# Reading an antibody interface on a lipoyl-binding domain

A lysine sits on an exposed strand of our target, with an oppositely charged glutamate next door and isoleucines nearby. It offers a binder both a charged tip and a long hydrocarbon stem. The target is a lipoyl-binding domain-containing protein from Bacillaceae, possibly just one domain of it, and the binder is an antibody Fv.

Target sequence: MEHDEIITSPYHGIIKEIIIKENAKIDEGEPLFIIQTLTGENKAIKVGIRGSVQSIEVQVGDEVIPGMVLTYVKDESFIV

Starting design: VH: QITLKESGPTLVKPTQTLTLTCTFSGFSLSESAGGVSWIRQPPGKALEWLASIYSDDLKSYNPSLKSRLTVTKDTSKNQVVLTMTNMDPVDTATYYCAREYWLAFDYWGQGTLVTVSS VL: DIQMTQSPSSLSTSVGDRVTITCRASQDIDNLLAWYQQKPGKAPKLLIYDASKLQSGVASRFSGSGSGTDFTFTISSLQPEDVATYFCQQGYITPSTFGQGTKLEIK

This is the structural model for those sequences.
Amino acid sequence: MEHDEIITSPYHGIIKEIIIKENAKIDEGEPLFIIQTLTGENKAIKVGIRGSVQSIEVQVGDEVIPGMVLTYVKDESFIV
Amino acid sequence: QITLKESGPTLVKPTQTLTLTCTFSGFSLSESAGGVSWIRQPPGKALEWLASIYSDDLKSYNPSLKSRLTVTKDTSKNQVVLTMTNMDPVDTATYYCAREYWLAFDYWGQGTLVTVSS
Amino acid sequence: DIQMTQSPSSLSTSVGDRVTITCRASQDIDNLLAWYQQKPGKAPKLLIYDASKLQSGVASRFSGSGSGTDFTFTISSLQPEDVATYFCQQGYITPSTFGQGTKLEIK
Repeated sequence: MEHDEIITSPYHGIIKEIIIKENAKIDEGEPLFIIQTLTGENKAIKVGIRGSVQSIEVQVGDEVIPGMVLTYVKDESFIV
Repeated sequence: QITLKESGPTLVKPTQTLTLTCTFSGFSLSESAGGVSWIRQPPGKALEWLASIYSDDLKSYNPSLKSRLTVTKDTSKNQVVLTMTNMDPVDTATYYCAREYWLAFDYWGQGTLVTVSS
Repeated sequence: DIQMTQSPSSLSTSVGDRVTITCRASQDIDNLLAWYQQKPGKAPKLLIYDASKLQSGVASRFSGSGSGTDFTFTISSLQPEDVATYFCQQGYITPSTFGQGTKLEIK
């Protein structure tokens, strides 16, 4: 994965929304996922790169834990 | 062209069950982004969120009303159905369905006034 | 539940004036706050989401700012069509909750 960024969950919770689609372009700071924590808080997962979504490893309703892979993003911030 | 429209009875007697249908177009609940939410507004009062339903049948209910609410979907018809049991005059309100996206409600139906008369 | 408190409850001002409405959450909601406009007899319309992001198709005179517990909604130059009630909403924790609204009128 020479230019792929691995996006993992920092939270234990349930995937509530998946904002991105496979092969979609994303801009820096865009939300990718909404995770509802066990205490009921909604957390937006965002990234600081521009790129394209390679694959989405989770579905709405999945339980996730810290470190679990959510998506792979091809980093296109350096490509002209 | 995202649209939503509420349908169902406008007059309900106390203790009866209210069933409302939201028919929408321009998006699908087979997609993993977004959901459909039910929100009500008593005359002259603040909006109150009731329930939401998402792509993989994930559901969320207002805890204060959870025992009275059921939300279901028919993805092939682009419909969401709200059922609310044991209606009371205090439940008189305009009922809206809306698309939930990024935790906000970006498109709304016109609403339907449901009057609960004793 | 998170209580959303708006100020003022009503406001009467002139066309062209700058309008400021505030919303205060009873606890930290990060930036997961939205602003809506509701005209009499109509459904709410989303104007601002994520505290400061303008919804597509919404006039640029509308803006929002803030994070945590204190949020501000601004109309830079009031227009006649802006007569409405304005509501804030938090999406941070279930149940999602709304402010009581601010009625905006023109003198």

All structures and binding effects here are computed rather than measured, and they may be mistaken. Binder residues are marked HC (heavy chain) or LC (light chain), and unmarked residues are the target's. Numbering is sequential along each chain and follows no antibody scheme. Each mutant is compared with the current lead, initially the starting design.

## The HC loops along the target strand

Problem: How is the thermodynamic favourability of binding affected by A to V at HC position 33 together with W to L at HC position 102?

Solution: It is predicted to be essentially unaffected, so neither substitution is kept. In CDR-H1, alanine rests against I19, whereas valine only grazes I18 and I19. In CDR-H3, leucine preserves the backbone hydrogen bond to E17 and the contact with P31, but trades I34 for I19. The LC D50 salt bridge to K46 disappears.

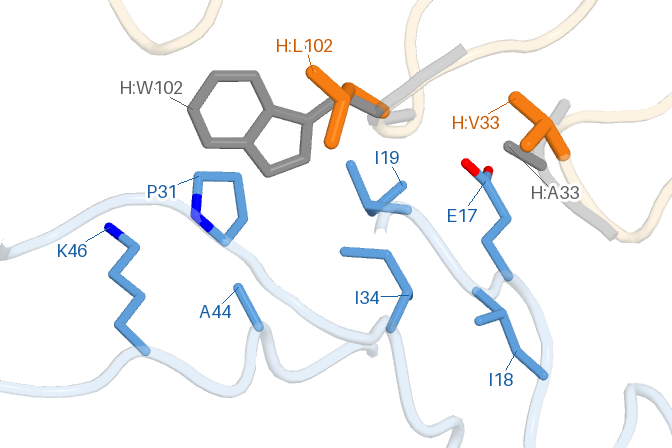
HC A33 to V and HC W102 to L near E17, I19 and P31, with old side chains gray, new ones orange and target residues blue. Throughout, dashed lines are the polar contacts of just the one model drawn; only those that persist from model to model count as bonds in the text.

Problem: True or false: the mutant with L to D at HC position 103 binds less tightly than the current lead.

Solution: True; predicted binding is far weaker, and leucine stays. This CDR-H3 residue lies against K16, I34 and N42, while the aspartate mutant cannot be placed reliably. Burying a charge beside I34 is a plausible cost.

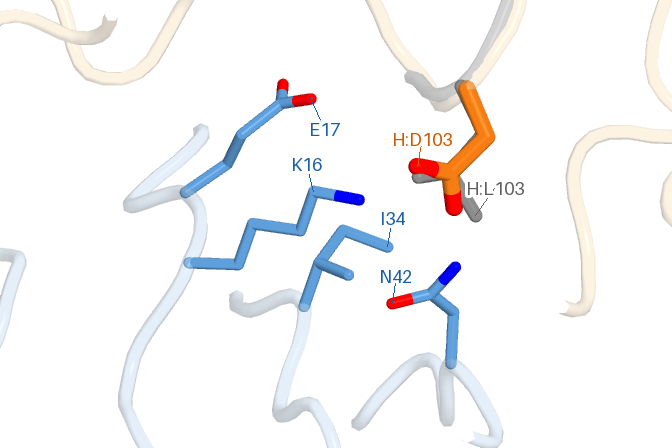
HC L103 to D, overlaid on the earlier pose, with K16, I34 and N42.

Problem: Is S to G at HC position 55 worth pursuing for binding?

Solution: Yes, it is predicted to bind better and becomes the current lead. Either residue merely brushes V60 from CDR-H2, so local contacts do not explain the gain. Elsewhere, HC W102 reaches F33 and the HC L103 backbone bonds to E17. Glycine's flexibility may let the loops settle differently.

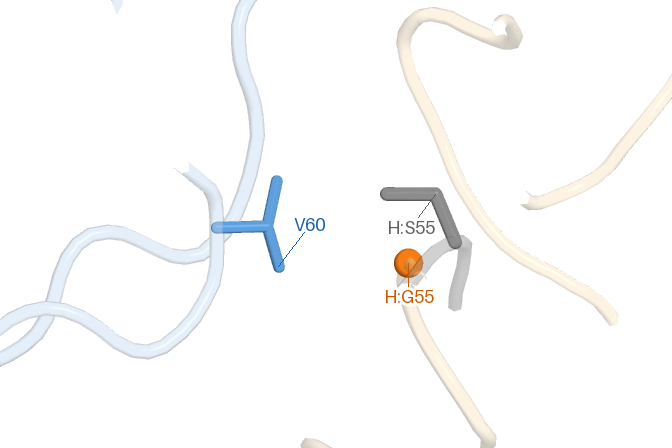
HC S55 to G beside V60.

Problem: Would Y to H at HC position 101 be a step backward?

Solution: No, the prediction is more like standing still, and tyrosine stays. Its packing from CDR-H3 against I19 gives way to glancing contacts with E17 and I19. HC E100 gains a salt bridge to K16, perhaps offset by the loss of the F33 contact and of backbone hydrogen bonds to E17 and I18.

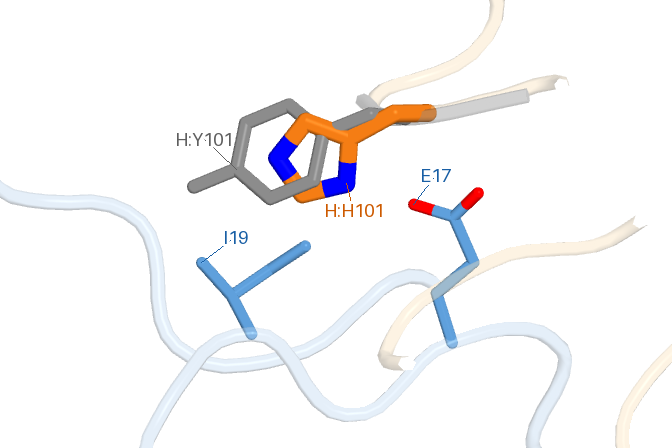
HC Y101 to H beside E17 and I19.

Problem: Classify the effect on affinity of W to L at HC position 102 alone: enhancing, neutral or detrimental?

Solution: Enhancing, as modelled, and it is carried forward. Leucine gives up F33, I34 and A44 but retains I19, P31 and the backbone bond to E17. HC E100 now pairs with K16, and LC Y92 adds a bond to N42. These gains may outweigh losing the HC A33 bond to I18 and the LC D50 bridge to K46. The earlier paired mutant also differs at HC positions 33 and 55, so we cannot blame its flat result on valine alone.

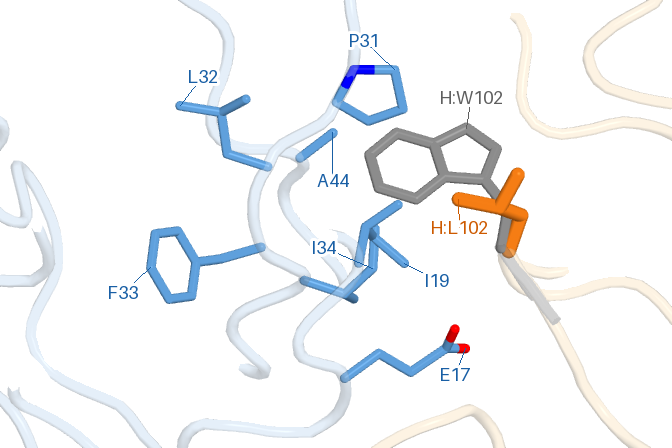
HC W102 to L among I19, P31, F33, I34 and A44.

## HC and LC contacts across the strands

Problem: What happens to the favourability of binding with Y to F at HC position 54 plus L to Y at LC position 32?

Solution: It is predicted to go up, and both join the current lead. In CDR-H2, removing the hydroxyl costs a hydrogen bond to K16, but the ring lies against both K16 and E17. In CDR-L1, a leucine that scarcely reaches N42 becomes a tyrosine bonded to the A44 backbone. Either substitution, or both, could be responsible.

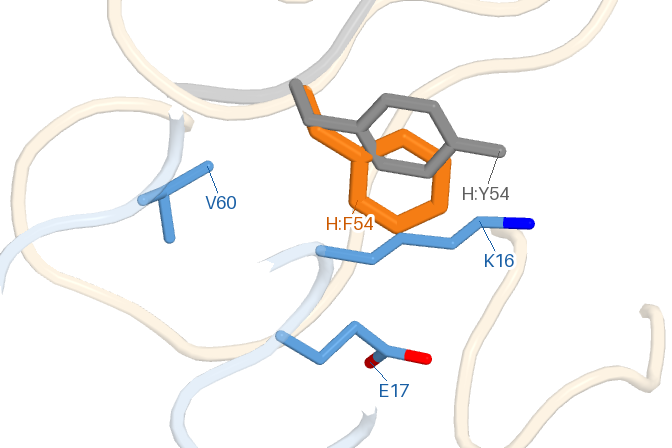
HC Y54 to F beside K16 and E17.

Problem: True or false: S to G at HC position 32 weakens binding.

Solution: False; computed binding is roughly equal, and serine stays. In the current lead this CDR-H1 serine has no lasting contact. Glycine forms a backbone-to-backbone hydrogen bond with I18, while HC L58 loses touch with G61, with no apparent net benefit.

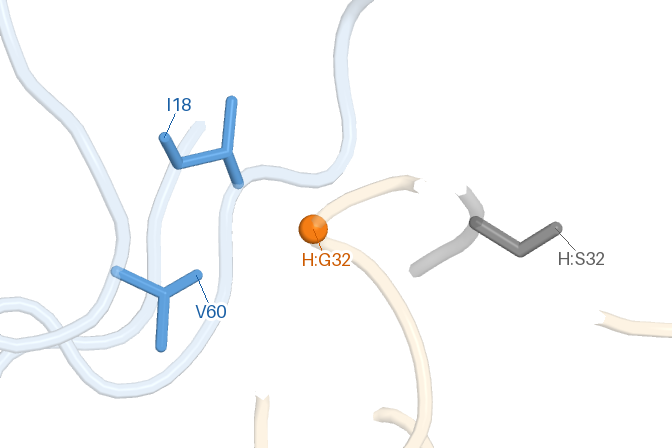
HC S32 to G near I18 and V60, with the old binder overlaid on the new pose.

Problem: Is E to W at HC position 100 worth pursuing?

Solution: No, it is expected to bind far worse and is dropped. Tryptophan donates a hydrogen bond to E17, but the K16 salt bridge goes, as does the HC G34 backbone bond to E17. Lost charge pairing and added bulk in CDR-H3 probably both matter.

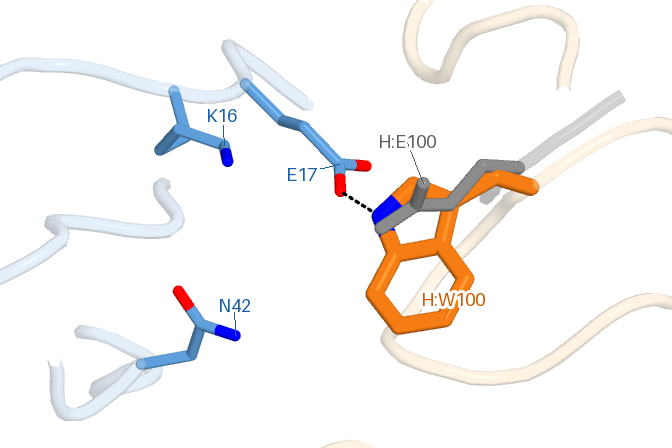
HC E100 to W near K16, E17 and N42.

Problem: Would L to D at HC position 58 be a step backward?

Solution: Yes, predicted binding worsens sharply, so leucine stays. From CDR-H2 it covers I14, K16, V60 and G61, whereas aspartate keeps only the last two. The HC G34 bond to E17 is also lost. Despite the lysine's charge, this patch seems to want a nonpolar partner.

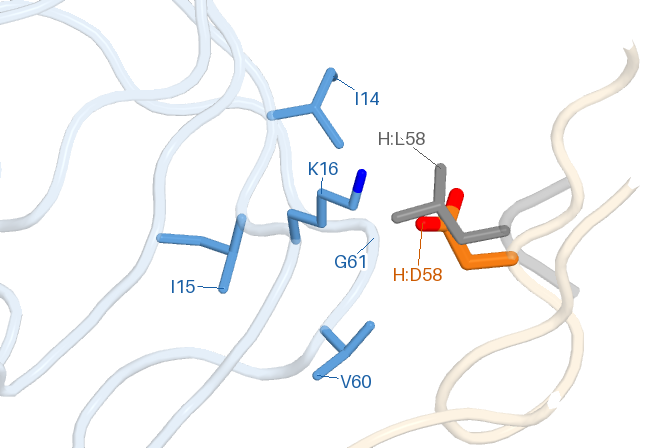
HC L58 to D among I14, K16, V60 and G61.

## CDR-L3, CDR-H3 and their surroundings

Problem: Is Y to W at LC position 92 enhancing, neutral or detrimental for affinity?

Solution: Detrimental, by prediction, so tyrosine stays. This CDR-L3 residue hydrogen-bonds to E41 and K43. Tryptophan leans on both without bonding and keeps only part of the bonding to N42, which may explain the decline.

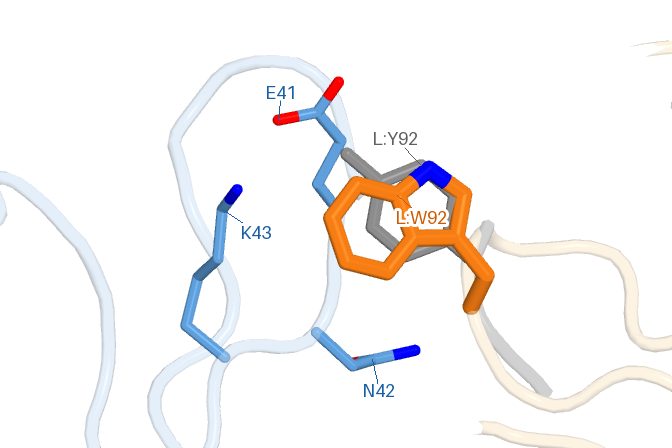
LC Y92 to W beside E41, N42 and K43.

Problem: How does Y to H at HC position 101 affect the favourability of binding in the current lead?

Solution: It goes up in the model, and histidine is adopted. Tyrosine by now only skims E17 and I19, whereas histidine nestles against both and hydrogen-bonds to E17. HC S32 and HC A33 also gain backbone bonds with I18, suggesting that the smaller ring lets CDR-H1 close in. The same substitution was neutral earlier, so its surroundings appear to matter.

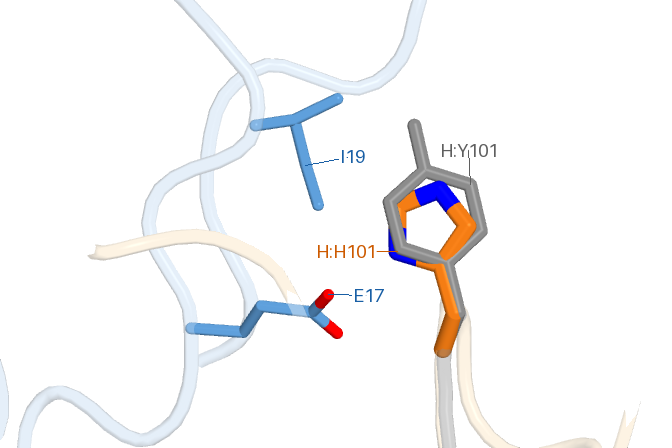
HC Y101 to H with E17 and I19.

Problem: True or false: H to W at HC position 101 gives looser binding than the current lead.

Solution: True, predicted binding is weaker, and histidine stays. Tryptophan retains I19 but loses E17, and HC residues 32 to 34 lose backbone bonds to E17 and I18. A larger ring plausibly holds that loop away.

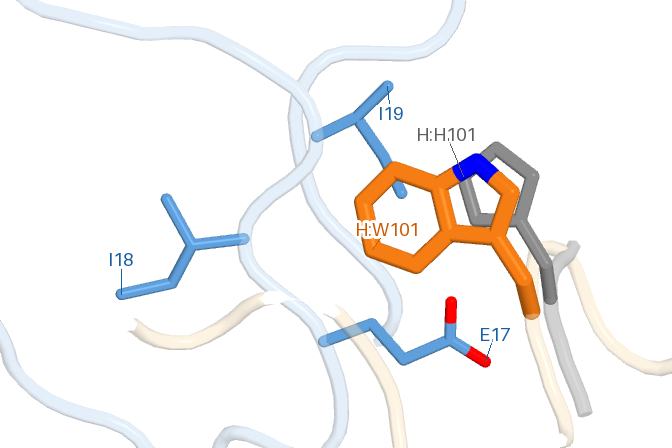
HC H101 to W near E17, I18 and I19.

Problem: Is Y to H at LC position 92 worth pursuing?

Solution: Not for predicted binding, which is about unchanged, so tyrosine stays. Histidine lies against E41 and K43 and bonds to the N42 backbone. Tyrosine's hydrogen bonds to E41 and K43 therefore look replaceable.

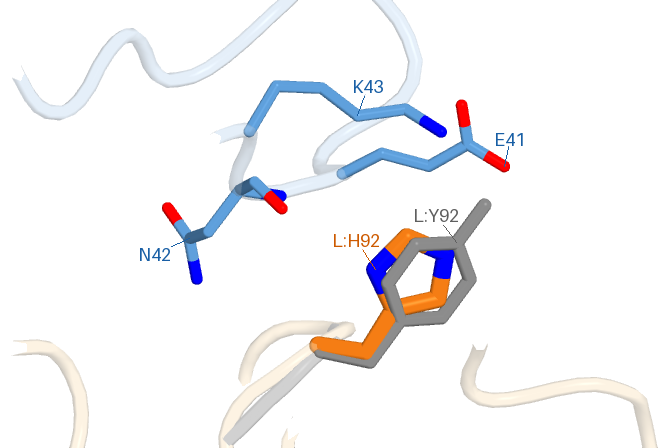
LC Y92 to H beside E41, N42 and K43.

Problem: Would Y to I at LC position 92 be a step backward?

Solution: Yes, modelled binding worsens, and the mutant is set aside. The backbone bonds to N42 survive, but the E41 and K43 contacts vanish, along with the LC Y32 bond to A44. A short, branched side chain apparently cannot cover what a ring does.

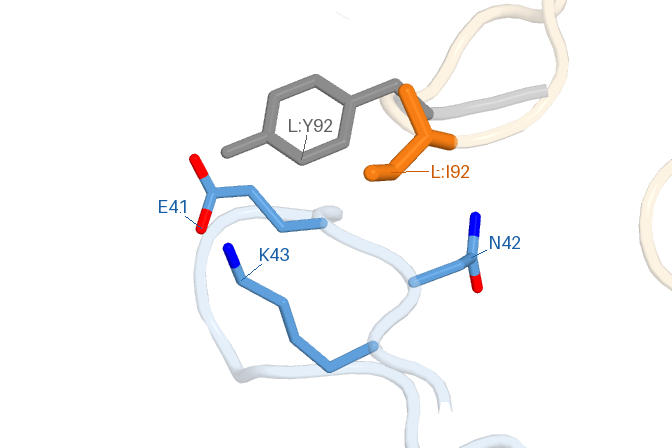
LC Y92 to I beside E41, N42 and K43.

Problem: Classify A to V at HC position 33 combined with E to R at HC position 100: enhancing, neutral or detrimental?

Solution: Strongly detrimental to predicted affinity, and neither is kept. In the current lead, alanine bonds to I18 through the backbone and glutamate pairs with K16. The mutant yields no dependable bound structure. Repulsion between arginine and K16 is a reasonable suspicion, though the two substitutions are not separated here.

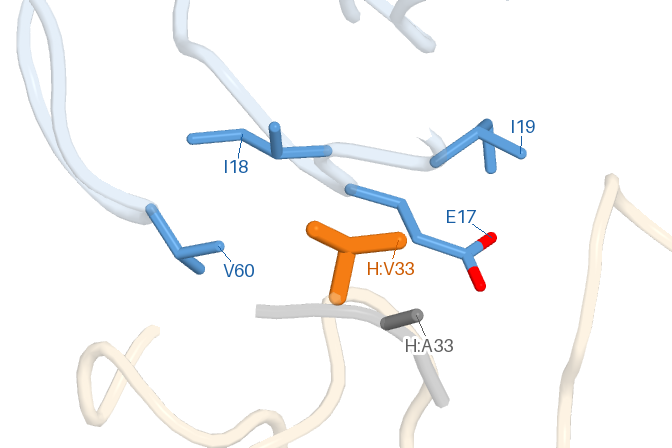
HC A33 to V, overlaid on the earlier pose, near E17, I18 and I19.

Problem: With HC H101 in place, how does Y to W at LC position 92 affect the favourability of binding?

Solution: It is computed to be about unaffected, and tyrosine stays. Tryptophan keeps the backbone pairing with N42 and rests on K43, but loses tyrosine's other hydrogen bonds, while CDR-H1 loses its bonds to I18. The contacts do not explain why the earlier penalty disappears.

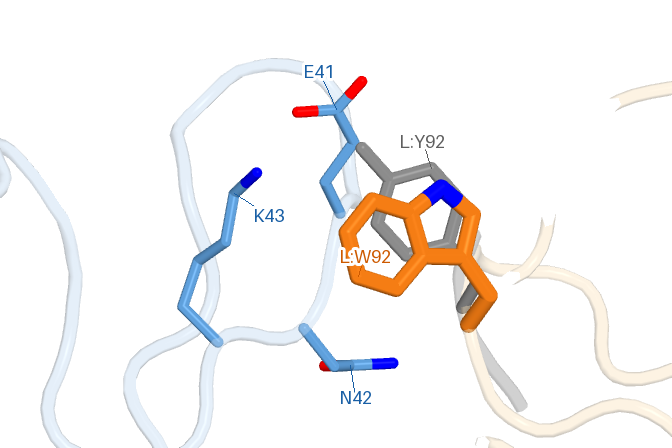
LC Y92 to W with E41, N42 and K43.

## The whole interface

The best design carries HC F54, HC G55, HC H101, HC L102 and LC Y32, and is predicted to bind far better than the start.

Final design: VH: QITLKESGPTLVKPTQTLTLTCTFSGFSLSESAGGVSWIRQPPGKALEWLASIFGDDLKSYNPSLKSRLTVTKDTSKNQVVLTMTNMDPVDTATYYCAREHLLAFDYWGQGTLVTVSS VL: DIQMTQSPSSLSTSVGDRVTITCRASQDIDNYLAWYQQKPGKAPKLLIYDASKLQSGVASRFSGSGSGTDFTFTISSLQPEDVATYFCQQGYITPSTFGQGTKLEIK

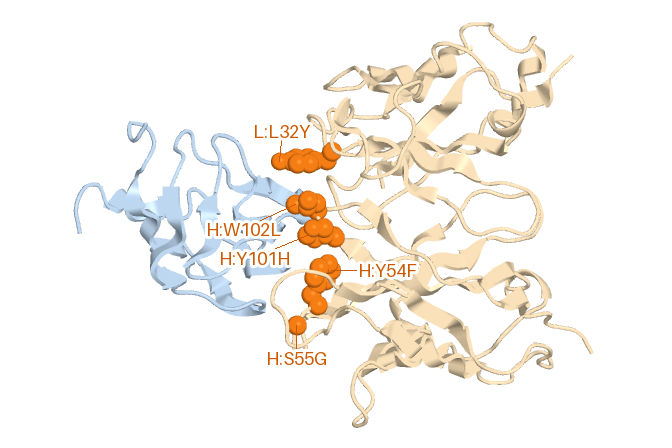
The final complex, with the target pale blue, the binder pale orange and side chains that differ from the start as orange spheres.

What does this target want? Around K16, the predictions favour glutamate at HC position 100 for the charge, with leucines at HC positions 58 and 103 for the nonpolar surfaces of I14, V60 and I34. Along E17 to I19, they favour a compact, hydrogen-bonding histidine at HC position 101, once the other substitutions are present, and leucine at HC position 102, with room for the CDR-H1 backbone to pair with I18. Glycine is preferred at HC position 55, while HC F54 and LC Y32 are supported only as a pair. Beside E41 to K43, LC position 92 does best with a ring such as tyrosine or histidine; tryptophan is less dependable.

The predictions advise against aspartate at HC positions 58 and 103, tryptophan at HC positions 100 and 101, isoleucine at LC position 92, and the combination of HC V33 with HC R100.